# Reading a nanobody's interface with SSU72

The target is an arthropod RNA polymerase II subunit A C-terminal domain phosphatase, SSU72.

Target sequence: MMCDLKVAVVCSSNQNRSMEAHAFLGKKGFKVRSFGSGNQVKLPGPAPDKPNVYDFSISYEQMYQDLLSKDKALYTQNGLLHMLDRNRRIKSHPERFQSCYESFDVIFTVEERVYDQVVEELATRFQ

Starting nanobody, numbered sequentially along the chain: QVQLVESGGGLVQPGRSLRLSCAASGYDVGLYDNAWYRQAPGKQRELVASINWFGRTNYADSVKGRFTISRDNGKNTVYLQMNSLKPEDTAVYYCNVDYGKYWGQGTQVTVSS

Here is the predicted structure of the unmutated complex.
Amino acid sequence: MMCDLKVAVVCSSNQNRSMEAHAFLGKKGFKVRSFGSGNQVKLPGPAPDKPNVYDFSISYEQMYQDLLSKDKALYTQNGLLHMLDRNRRIKSHPERFQSCYESFDVIFTVEERVYDQVVEELATRFQ
Amino acid sequence: QVQLVESGGGLVQPGRSLRLSCAASGYDVGLYDNAWYRQAPGKQRELVASINWFGRTNYADSVKGRFTISRDNGKNTVYLQMNSLKPEDTAVYYCNVDYGKYWGQGTQVTVSS
């Protein structure tokens, strides 16, 4: 059961909401890709002003091993290691929307800020 | 530096609604656990509602079905929608991040006829 529509799902860091949607839509047979629209991947850290920050080229496996080595108890307890384990089963690394020029029939954005970033990117492509 | 500024409190009649806002700066509300606590005169501060960074919510039994915690990551703001207010809900309401480490100044909610 396959849908012909090419679907993109976009959040900020391509970690939580867009990957959950990716898994769901993929199971339904959609041609789905997922992205982040942010400049960097940001994940919770040991304090509100100390997030874990990665470039989009870093794999979910590398993020997993980095957080595991930094504080296994914290990142098991807050669910990040479980999330990264789910993500790495879907694809190897997060992807930035602005770096992918593939055309999509439908683009889902998880919030208004992400919508604005996606629309801005698409507008520059018609230059 | 983390700052939290609550607003939206006031005096309202029983059965009415209020929406509290917590404007945050110095961190991204979507990356951390955020909570609302309240403190009535002569009582200990108590958890009312929380939302973890995955979006999972938790509520005190006394407010379940009446209150809703939410957030807007683009405005970096956490909300508490309070419906069907009762005199027992009268308290100072505090916004919190990081399991009680950072607090706002509080906003007074008074439910009285």

Every structure and binding outcome here is a computed prediction, and none is measured.

## CDR1 and its neighbors

What happens if we change the nanobody's Asp28 to Ile? This CDR1 aspartate only grazes the target's Lys42.

Prediction: a large loss of binding, with no reliable model of the complex. Removing a negative charge near a lysine may cost an attraction that needs little direct contact. The starting nanobody remains our working design, the one each variant must beat.

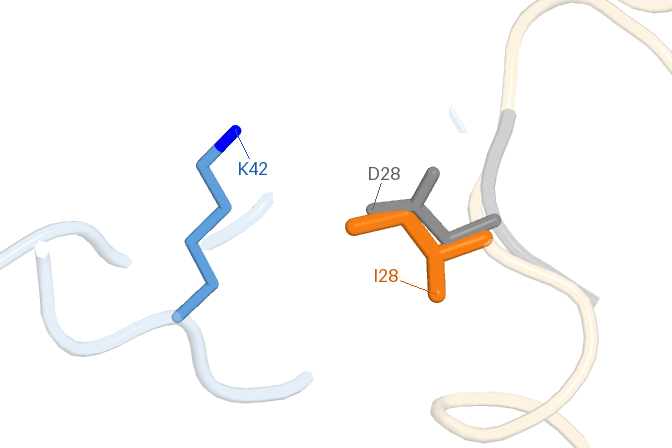
Asp28 to Ile beside target Lys42, with the old side chain gray, the new one orange and the target blue. Throughout, dashed lines are the polar contacts of just the one model drawn; the description keeps to bonds found in a majority of the models.

How does CDR1 respond to Gly26 to Glu together with Tyr27 to Gly? The glycine brushes target Asp49, and the tyrosine rests against target Pro48.

Prediction: binding is greatly diminished, and the nanobody cannot be placed with confidence. Losing the ring and putting an acid near Asp49 could both hurt, so we cannot blame just one.

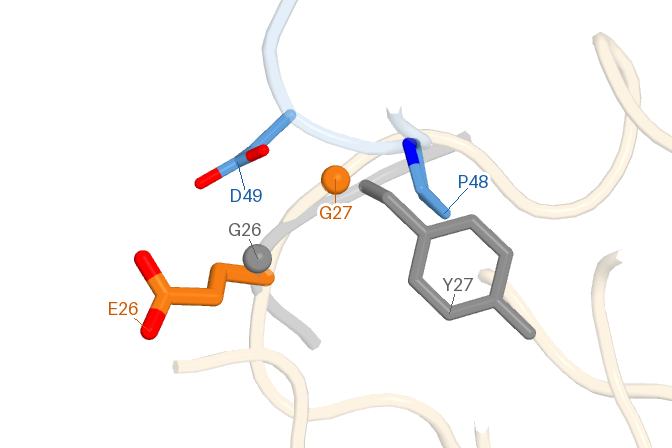
Tyr27 to Gly and Gly26 to Glu, with target Pro48 and Asp49.

What about Tyr27 to Leu with Phe54 to Ile? Tyr27 meets target Pro48, while Phe54, in CDR2, lies against target Asn16, Gly79 and Met83.

Prediction: a large loss, without a dependable bound structure. Both new side chains are hydrophobic, which suggests that shape also matters at one or both positions.

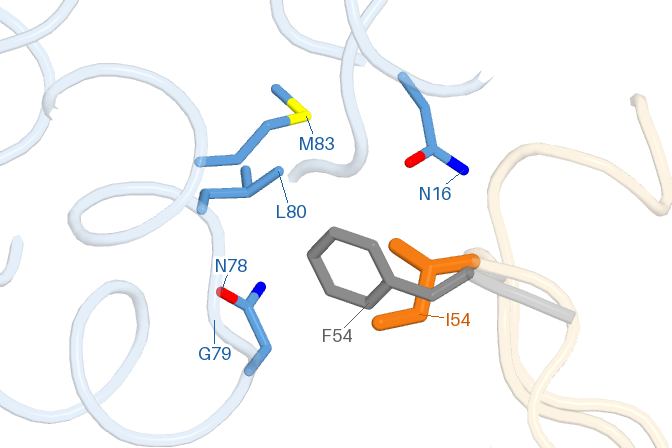
Phe54 to Ile, overlaid on the working design's pose near target Asn16, Gly79 and Met83.

What follows from Tyr32 to Leu alone? This CDR1 tyrosine nestles against target Pro44, Ala47 and Pro48 and hydrogen bonds to the backbone of Gly45, Ala47 and Pro48.

Prediction: binding falls sharply, and no credible complex emerges. Leucine has neither a flat ring nor a hydroxyl, so it probably sacrifices both packing and hydrogen bonding.

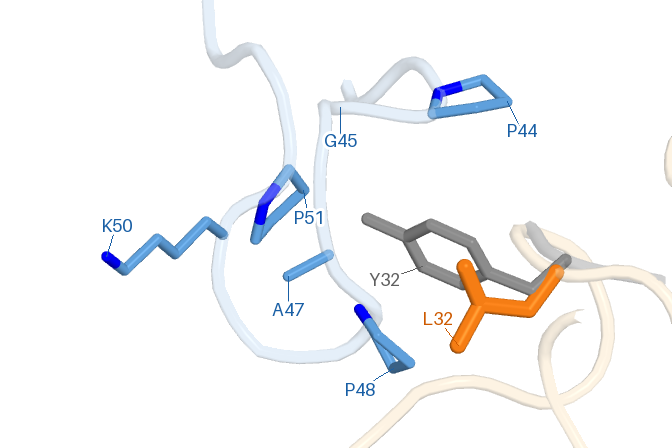
Tyr32 to Leu, overlaid on the working design's pose beside target Pro44, Gly45, Ala47 and Pro48.

Suppose we combine Gly26 to Asn, Tyr27 to Arg, Tyr32 to Trp and Phe54 to Trp. The first three positions face the target loop from Pro44 to Asp49, and the fourth meets target Asn16, Gly79 and Met83. What would you expect?

Prediction: a large loss, leaving the binding geometry uncertain. Two bulky tryptophans might crowd the interface, though any of the replacements could contribute.

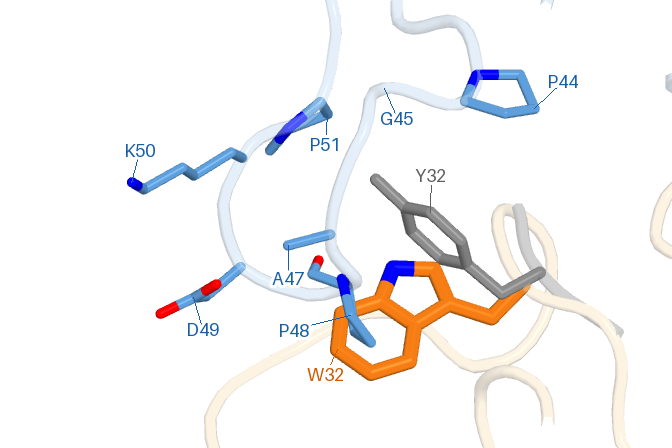
Tyr32 to Trp, superimposed on the working design's pose near target Pro44, Ala47 and Pro48.

## Around the target's Pro48

Tyr27 in CDR1 and Asp98 in CDR3 both lean on target Pro48. How do Tyr27 to Arg and Asp98 to Glu fare together?

Prediction: the pair strongly diminishes binding and yields no trustworthy complex. Glutamate keeps the charge but adds length, while arginine replaces a ring with a flexible, charged chain. Either might disturb the fit.

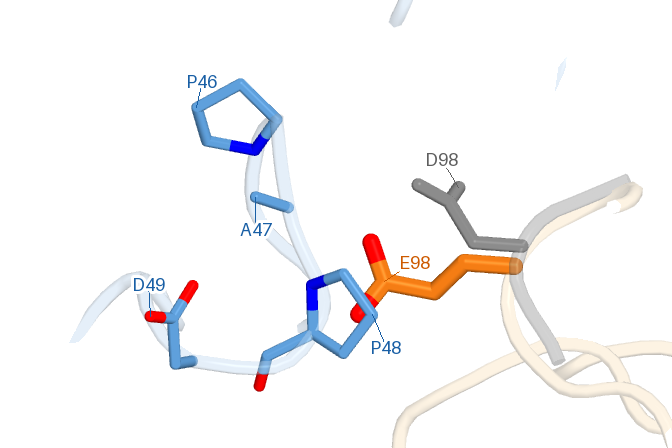
Asp98 to Glu, overlaid on the working design's pose beside target Pro46 through Asp49.

What if the replacements are nonpolar, Tyr27 to Met and Tyr102 to Phe? Like Tyr27, CDR3's Tyr102 sits against target Pro48.

Prediction: another large loss, with no clear placement on the target. Aromatic faces pack well against proline, so the missing ring at position 27 is a plausible cause, but the hydroxyl at 102 could matter too.

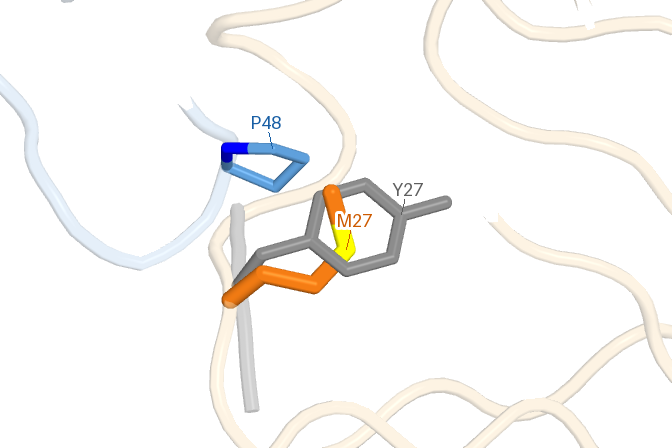
Tyr27 to Met next to target Pro48.

What does Asp98 to Asn do alone? It removes a charge from the nanobody beside target Pro48 while nearly preserving the shape.

Prediction: binding is essentially unchanged. Asparagine still rests on Pro48, suggesting that this contact does not need the charge. The working design keeps aspartate.

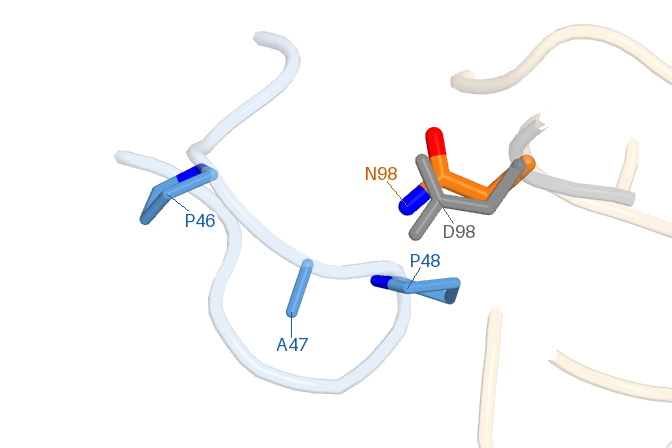
Asp98 to Asn with target Pro46, Ala47 and Pro48.

## CDR2 and the adjoining surface

How does Phe54 to Asn affect binding? The nanobody's phenyl ring covers target Asn16, Gly79 and Met83.

Prediction: a large loss, and no convincing bound arrangement. A small polar amide is probably a poor partner for this partly nonpolar patch.

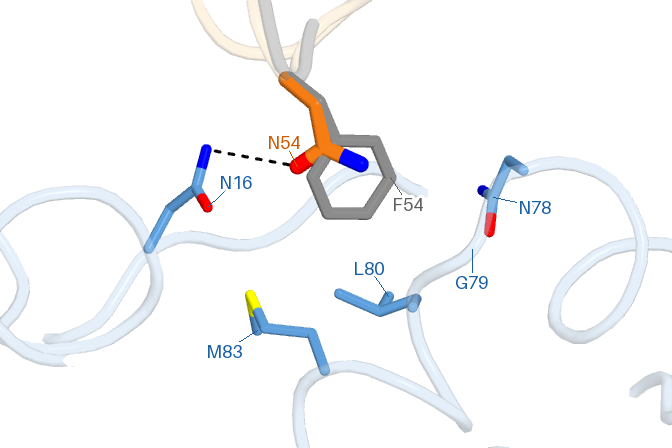
Phe54 to Asn among target Asn16, Gly79, Leu80 and Met83.

Now take Gly26 to Lys, Tyr27 to Val, Tyr32 to Phe and Trp53 to Tyr. The CDR1 positions line the target's Pro48 loop, while Trp53 spans target Leu43, Pro44, Leu80 and Met83. Where does this variant land?

Prediction: far below the working design in binding, with no reliable contacts to inspect. Losing Tyr27's ring, Tyr32's hydroxyl or Trp53's breadth could each be costly.

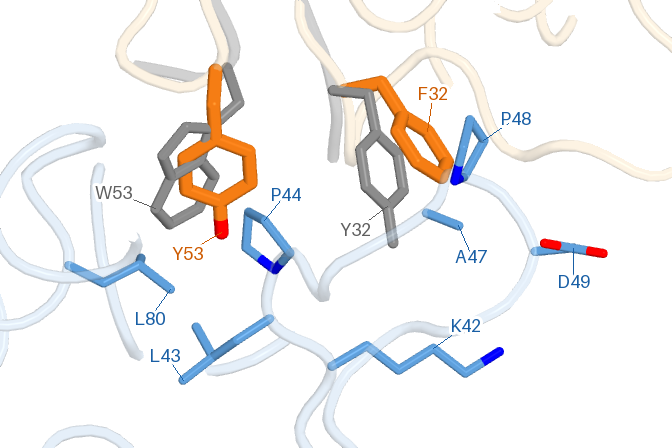
Trp53 to Tyr and Tyr32 to Phe, overlaid on the working design's pose near target Leu43, Pro44, Pro48 and Leu80.

## CDR1 and CDR3 together

What comes of Gly30 to Asp, Asp98 to Asn, Tyr99 to Gly and Lys101 to Gln? Among these nanobody residues, only Asp98 steadily touches the target, at Pro48.

Prediction: a gain in binding, and all four replacements enter the working design. Asp30 forms a salt bridge with target Arg113, although it also sits near the like charge of target Glu111. Asn98 now only skims target Pro48, Gln101 brushes target Pro46, Ala47 and Pro48, and Gly99 makes no steady contact. Elsewhere, the nanobody's Asp28 gains a salt bridge to target Lys42. Better charge pairing may explain the gain, but no single replacement can claim it.

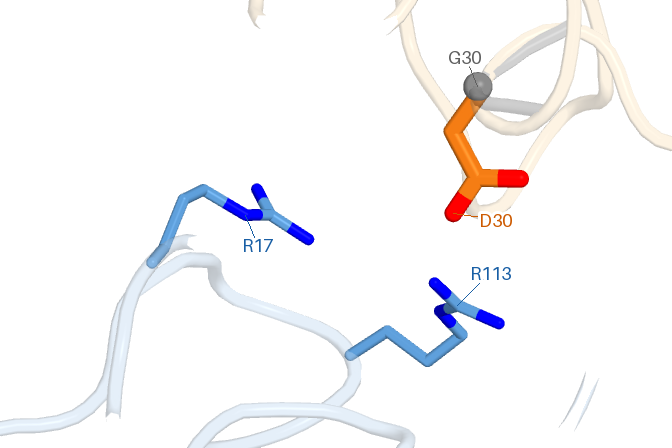
Gly30 to Asp with target Arg17 and Arg113.

How about Tyr27 to Phe, Tyr32 to His, Val97 to Ile and Tyr102 to Pro? All four old residues contact target Pro48, and Tyr32 also hydrogen bonds to the target backbone at Gly45 and Ala47.

Prediction: a large loss against the new working design. Phe27, His32 and Ile97 still meet Pro48, but Pro102 has no steady contact. His32 bonds to the backbone of Pro48 instead of Gly45 and Ala47, and the nanobody's Asp28 loses its salt bridge. Merely reaching the proline seems insufficient.

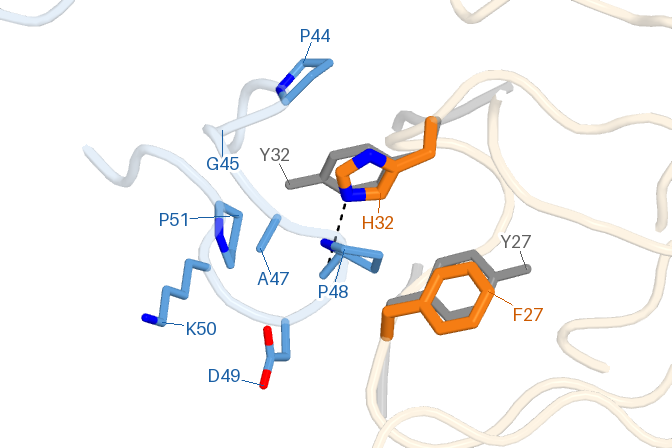
Tyr32 to His and Tyr27 to Phe beside target Pro44, Gly45, Ala47 and Pro48.

And Tyr27 to Lys, Tyr32 to Phe, Val97 to Leu and Asn98 to Leu? These positions also surround target Pro48, with Asn98 touching lightly and Tyr32 bonding to the nearby backbone.

Prediction: binding is heavily diminished, and the complex cannot be modelled with confidence. Phenylalanine cannot supply tyrosine's side-chain hydrogen bonds, which is one possible cause among several.

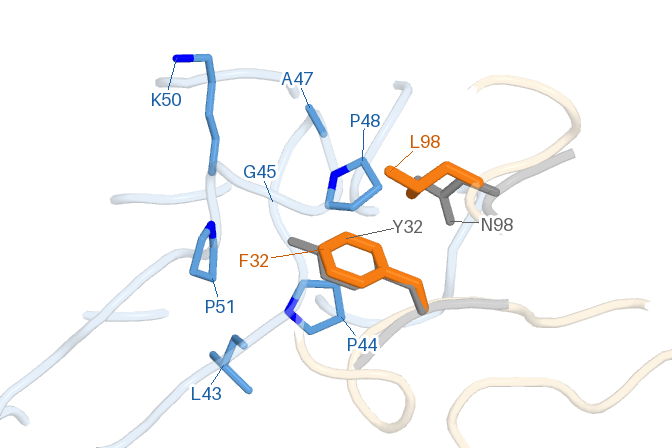
Tyr32 to Phe and Asn98 to Leu, superimposed on the working design's pose near target Gly45, Ala47 and Pro48.

## The patch near the target's Asn16 and Met83

What does Phe54 to Leu do by itself, where the ring meets target Asn16, Gly79 and Met83?

Prediction: the replacement boosts binding and joins the working design. Leucine keeps only the packing against Asn16, so the contacts do not explain the gain. Since similarly sized asparagine fares badly here, a compact but nonpolar side chain may be what suits the site. Isoleucine appears only alongside another replacement, so its own effect is unknown.

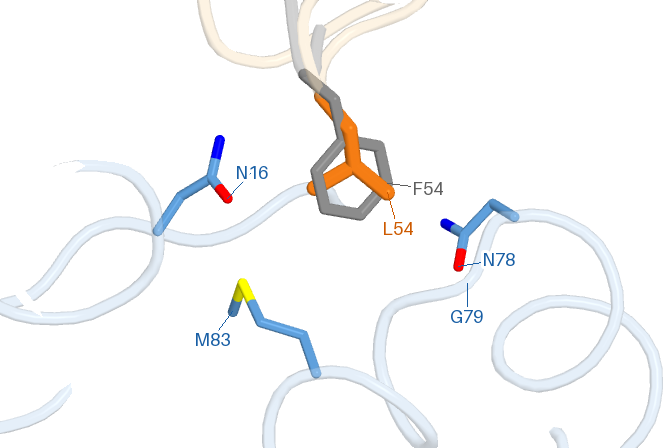
Phe54 to Leu with target Asn16, Asn78, Gly79 and Met83.

Consider Asp30 to Lys, Tyr32 to Leu, Leu54 to Phe and Tyr102 to Phe. Asp30 pairs with target Arg113 near Glu111, both tyrosines touch target Pro48, and Leu54 meets target Asn16. What is the net effect?

Prediction: a large loss, with no well-defined complex. Lysine could repel Arg113, but the variant also repeats the damaging Tyr32 to Leu and undoes the gain at position 54, so the charge reversal cannot be judged separately.

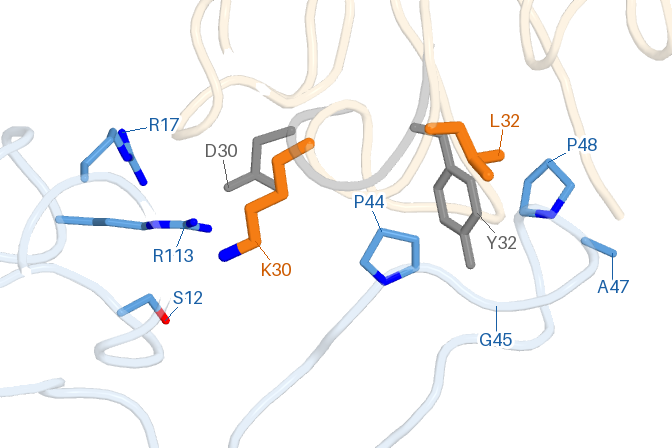
Tyr32 to Leu and Asp30 to Lys, overlaid on the working design's pose near target Arg17, Pro44, Pro48 and Arg113.

What happens with Trp53 to Gln? In the working design, this tryptophan presses against target Pro44, Leu80 and Met83 and hydrogen bonds to the backbone of target Asn78.

Prediction: binding drops steeply. Glutamine only grazes target Asn16 and Pro44, and an added bond from the nanobody's Tyr32 to the target's Pro48 backbone does not compensate. The broad indole probably bridges the target's loop and helix in a way a slim polar chain cannot.

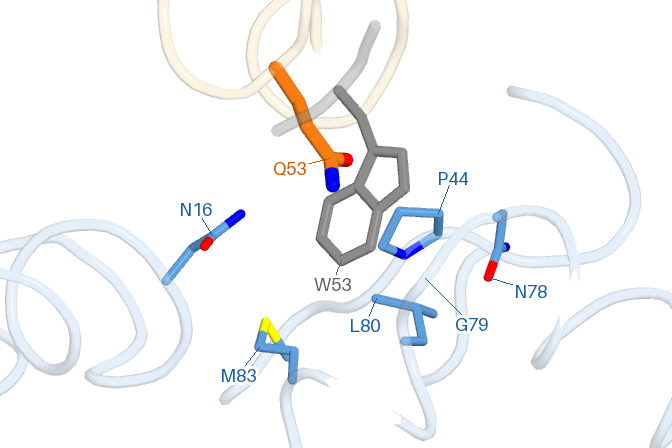
Trp53 to Gln among target Asn16, Pro44, Asn78, Leu80 and Met83.

## In and around the CDR1 contact surface

Neither Asn34 in CDR1 nor Arg56 in CDR2 steadily touches the target. What do you expect from Asn34 to His with Arg56 to Gly?

Prediction: a gain in binding, so the working design takes both. The new residues make no steady target contact either, yet in CDR3 Asn98 now settles against target Pro48 and Gln101 hydrogen bonds to the backbone of target Pro46. An indirect adjustment of the loops seems likely, though we cannot tell which replacement drives it.

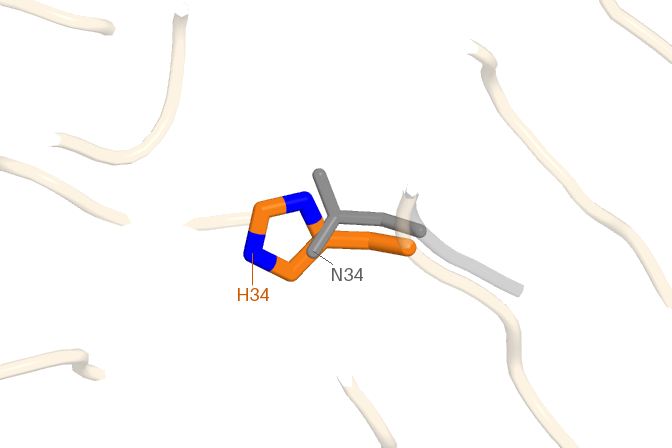
Asn34 to His, with no target residue close enough to be drawn.

How does Tyr32 to Trp fare alone? The tyrosine lies against target Pro44, Ala47 and Pro48 and bonds to the backbone of Gly45 and Ala47.

Prediction: a loss of binding, so tyrosine stays. Tryptophan keeps the packing and extends it to Gly45, but bonds to the backbone of Pro48 in place of Gly45 and Ala47. The nanobody's Gln101 also loses its bond to target Pro46. The larger ring apparently upsets the hydrogen-bond geometry along this loop.

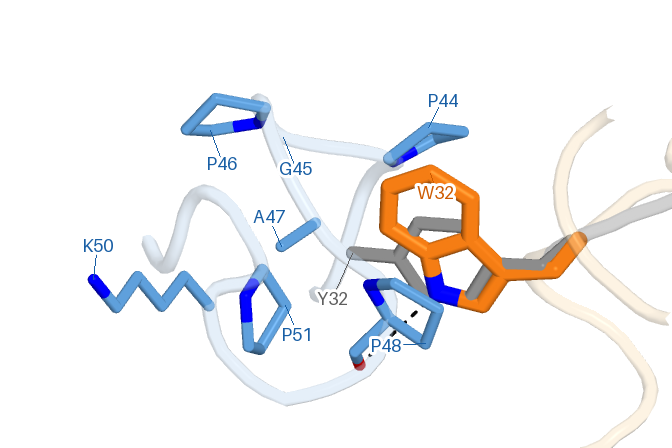
Tyr32 to Trp beside target Pro44 through Pro48.

## The interface as a whole

The best design carries Gly30 to Asp, Asn34 to His, Phe54 to Leu, Arg56 to Gly, Asp98 to Asn, Tyr99 to Gly and Lys101 to Gln. Together they give a large predicted gain over the start and a confidently modelled interface.

Final sequence: QVQLVESGGGLVQPGRSLRLSCAASGYDVDLYDHAWYRQAPGKQRELVASINWLGGTNYADSVKGRFTISRDNGKNTVYLQMNSLKPEDTAVYYCNVNGGQYWGQGTQVTVSS

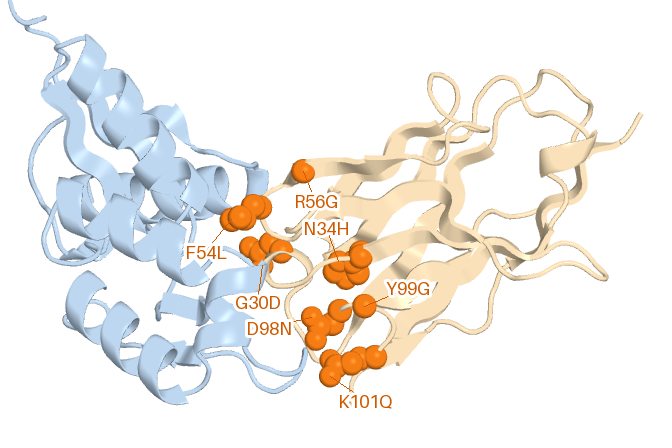
The final complex, with the target pale blue, the nanobody pale orange and side chains that differ from the start as orange spheres.

So what does SSU72 want from a binder? The predictions favor enclosing its Pro48 with the nanobody's Tyr27, Tyr32, Val97, Asn98 and Tyr102. Single replacements give the clearest guidance: tyrosine at 32 for packing and backbone hydrogen bonds, tryptophan at 53 to span target Pro44, Leu80 and Met83, nonpolar leucine at 54, and aspartate at 28 opposite target Lys42. Position 98 accepts either aspartate or asparagine.

The nanobody's Asp30, His34, Gly56, Gly99 and Gln101 are favored only as members of groups. Gln101 bonds to the target backbone, whereas Asp30 remains near target Glu111 and no longer shows its Arg113 salt bridge in the final model.

The predictions argue against small polar residues at 53 or 54, isoleucine at 28, and leucine or tryptophan at 32. Keeping Tyr27 also looks prudent: every variant that replaces it shows a large predicted loss, although none changes it alone.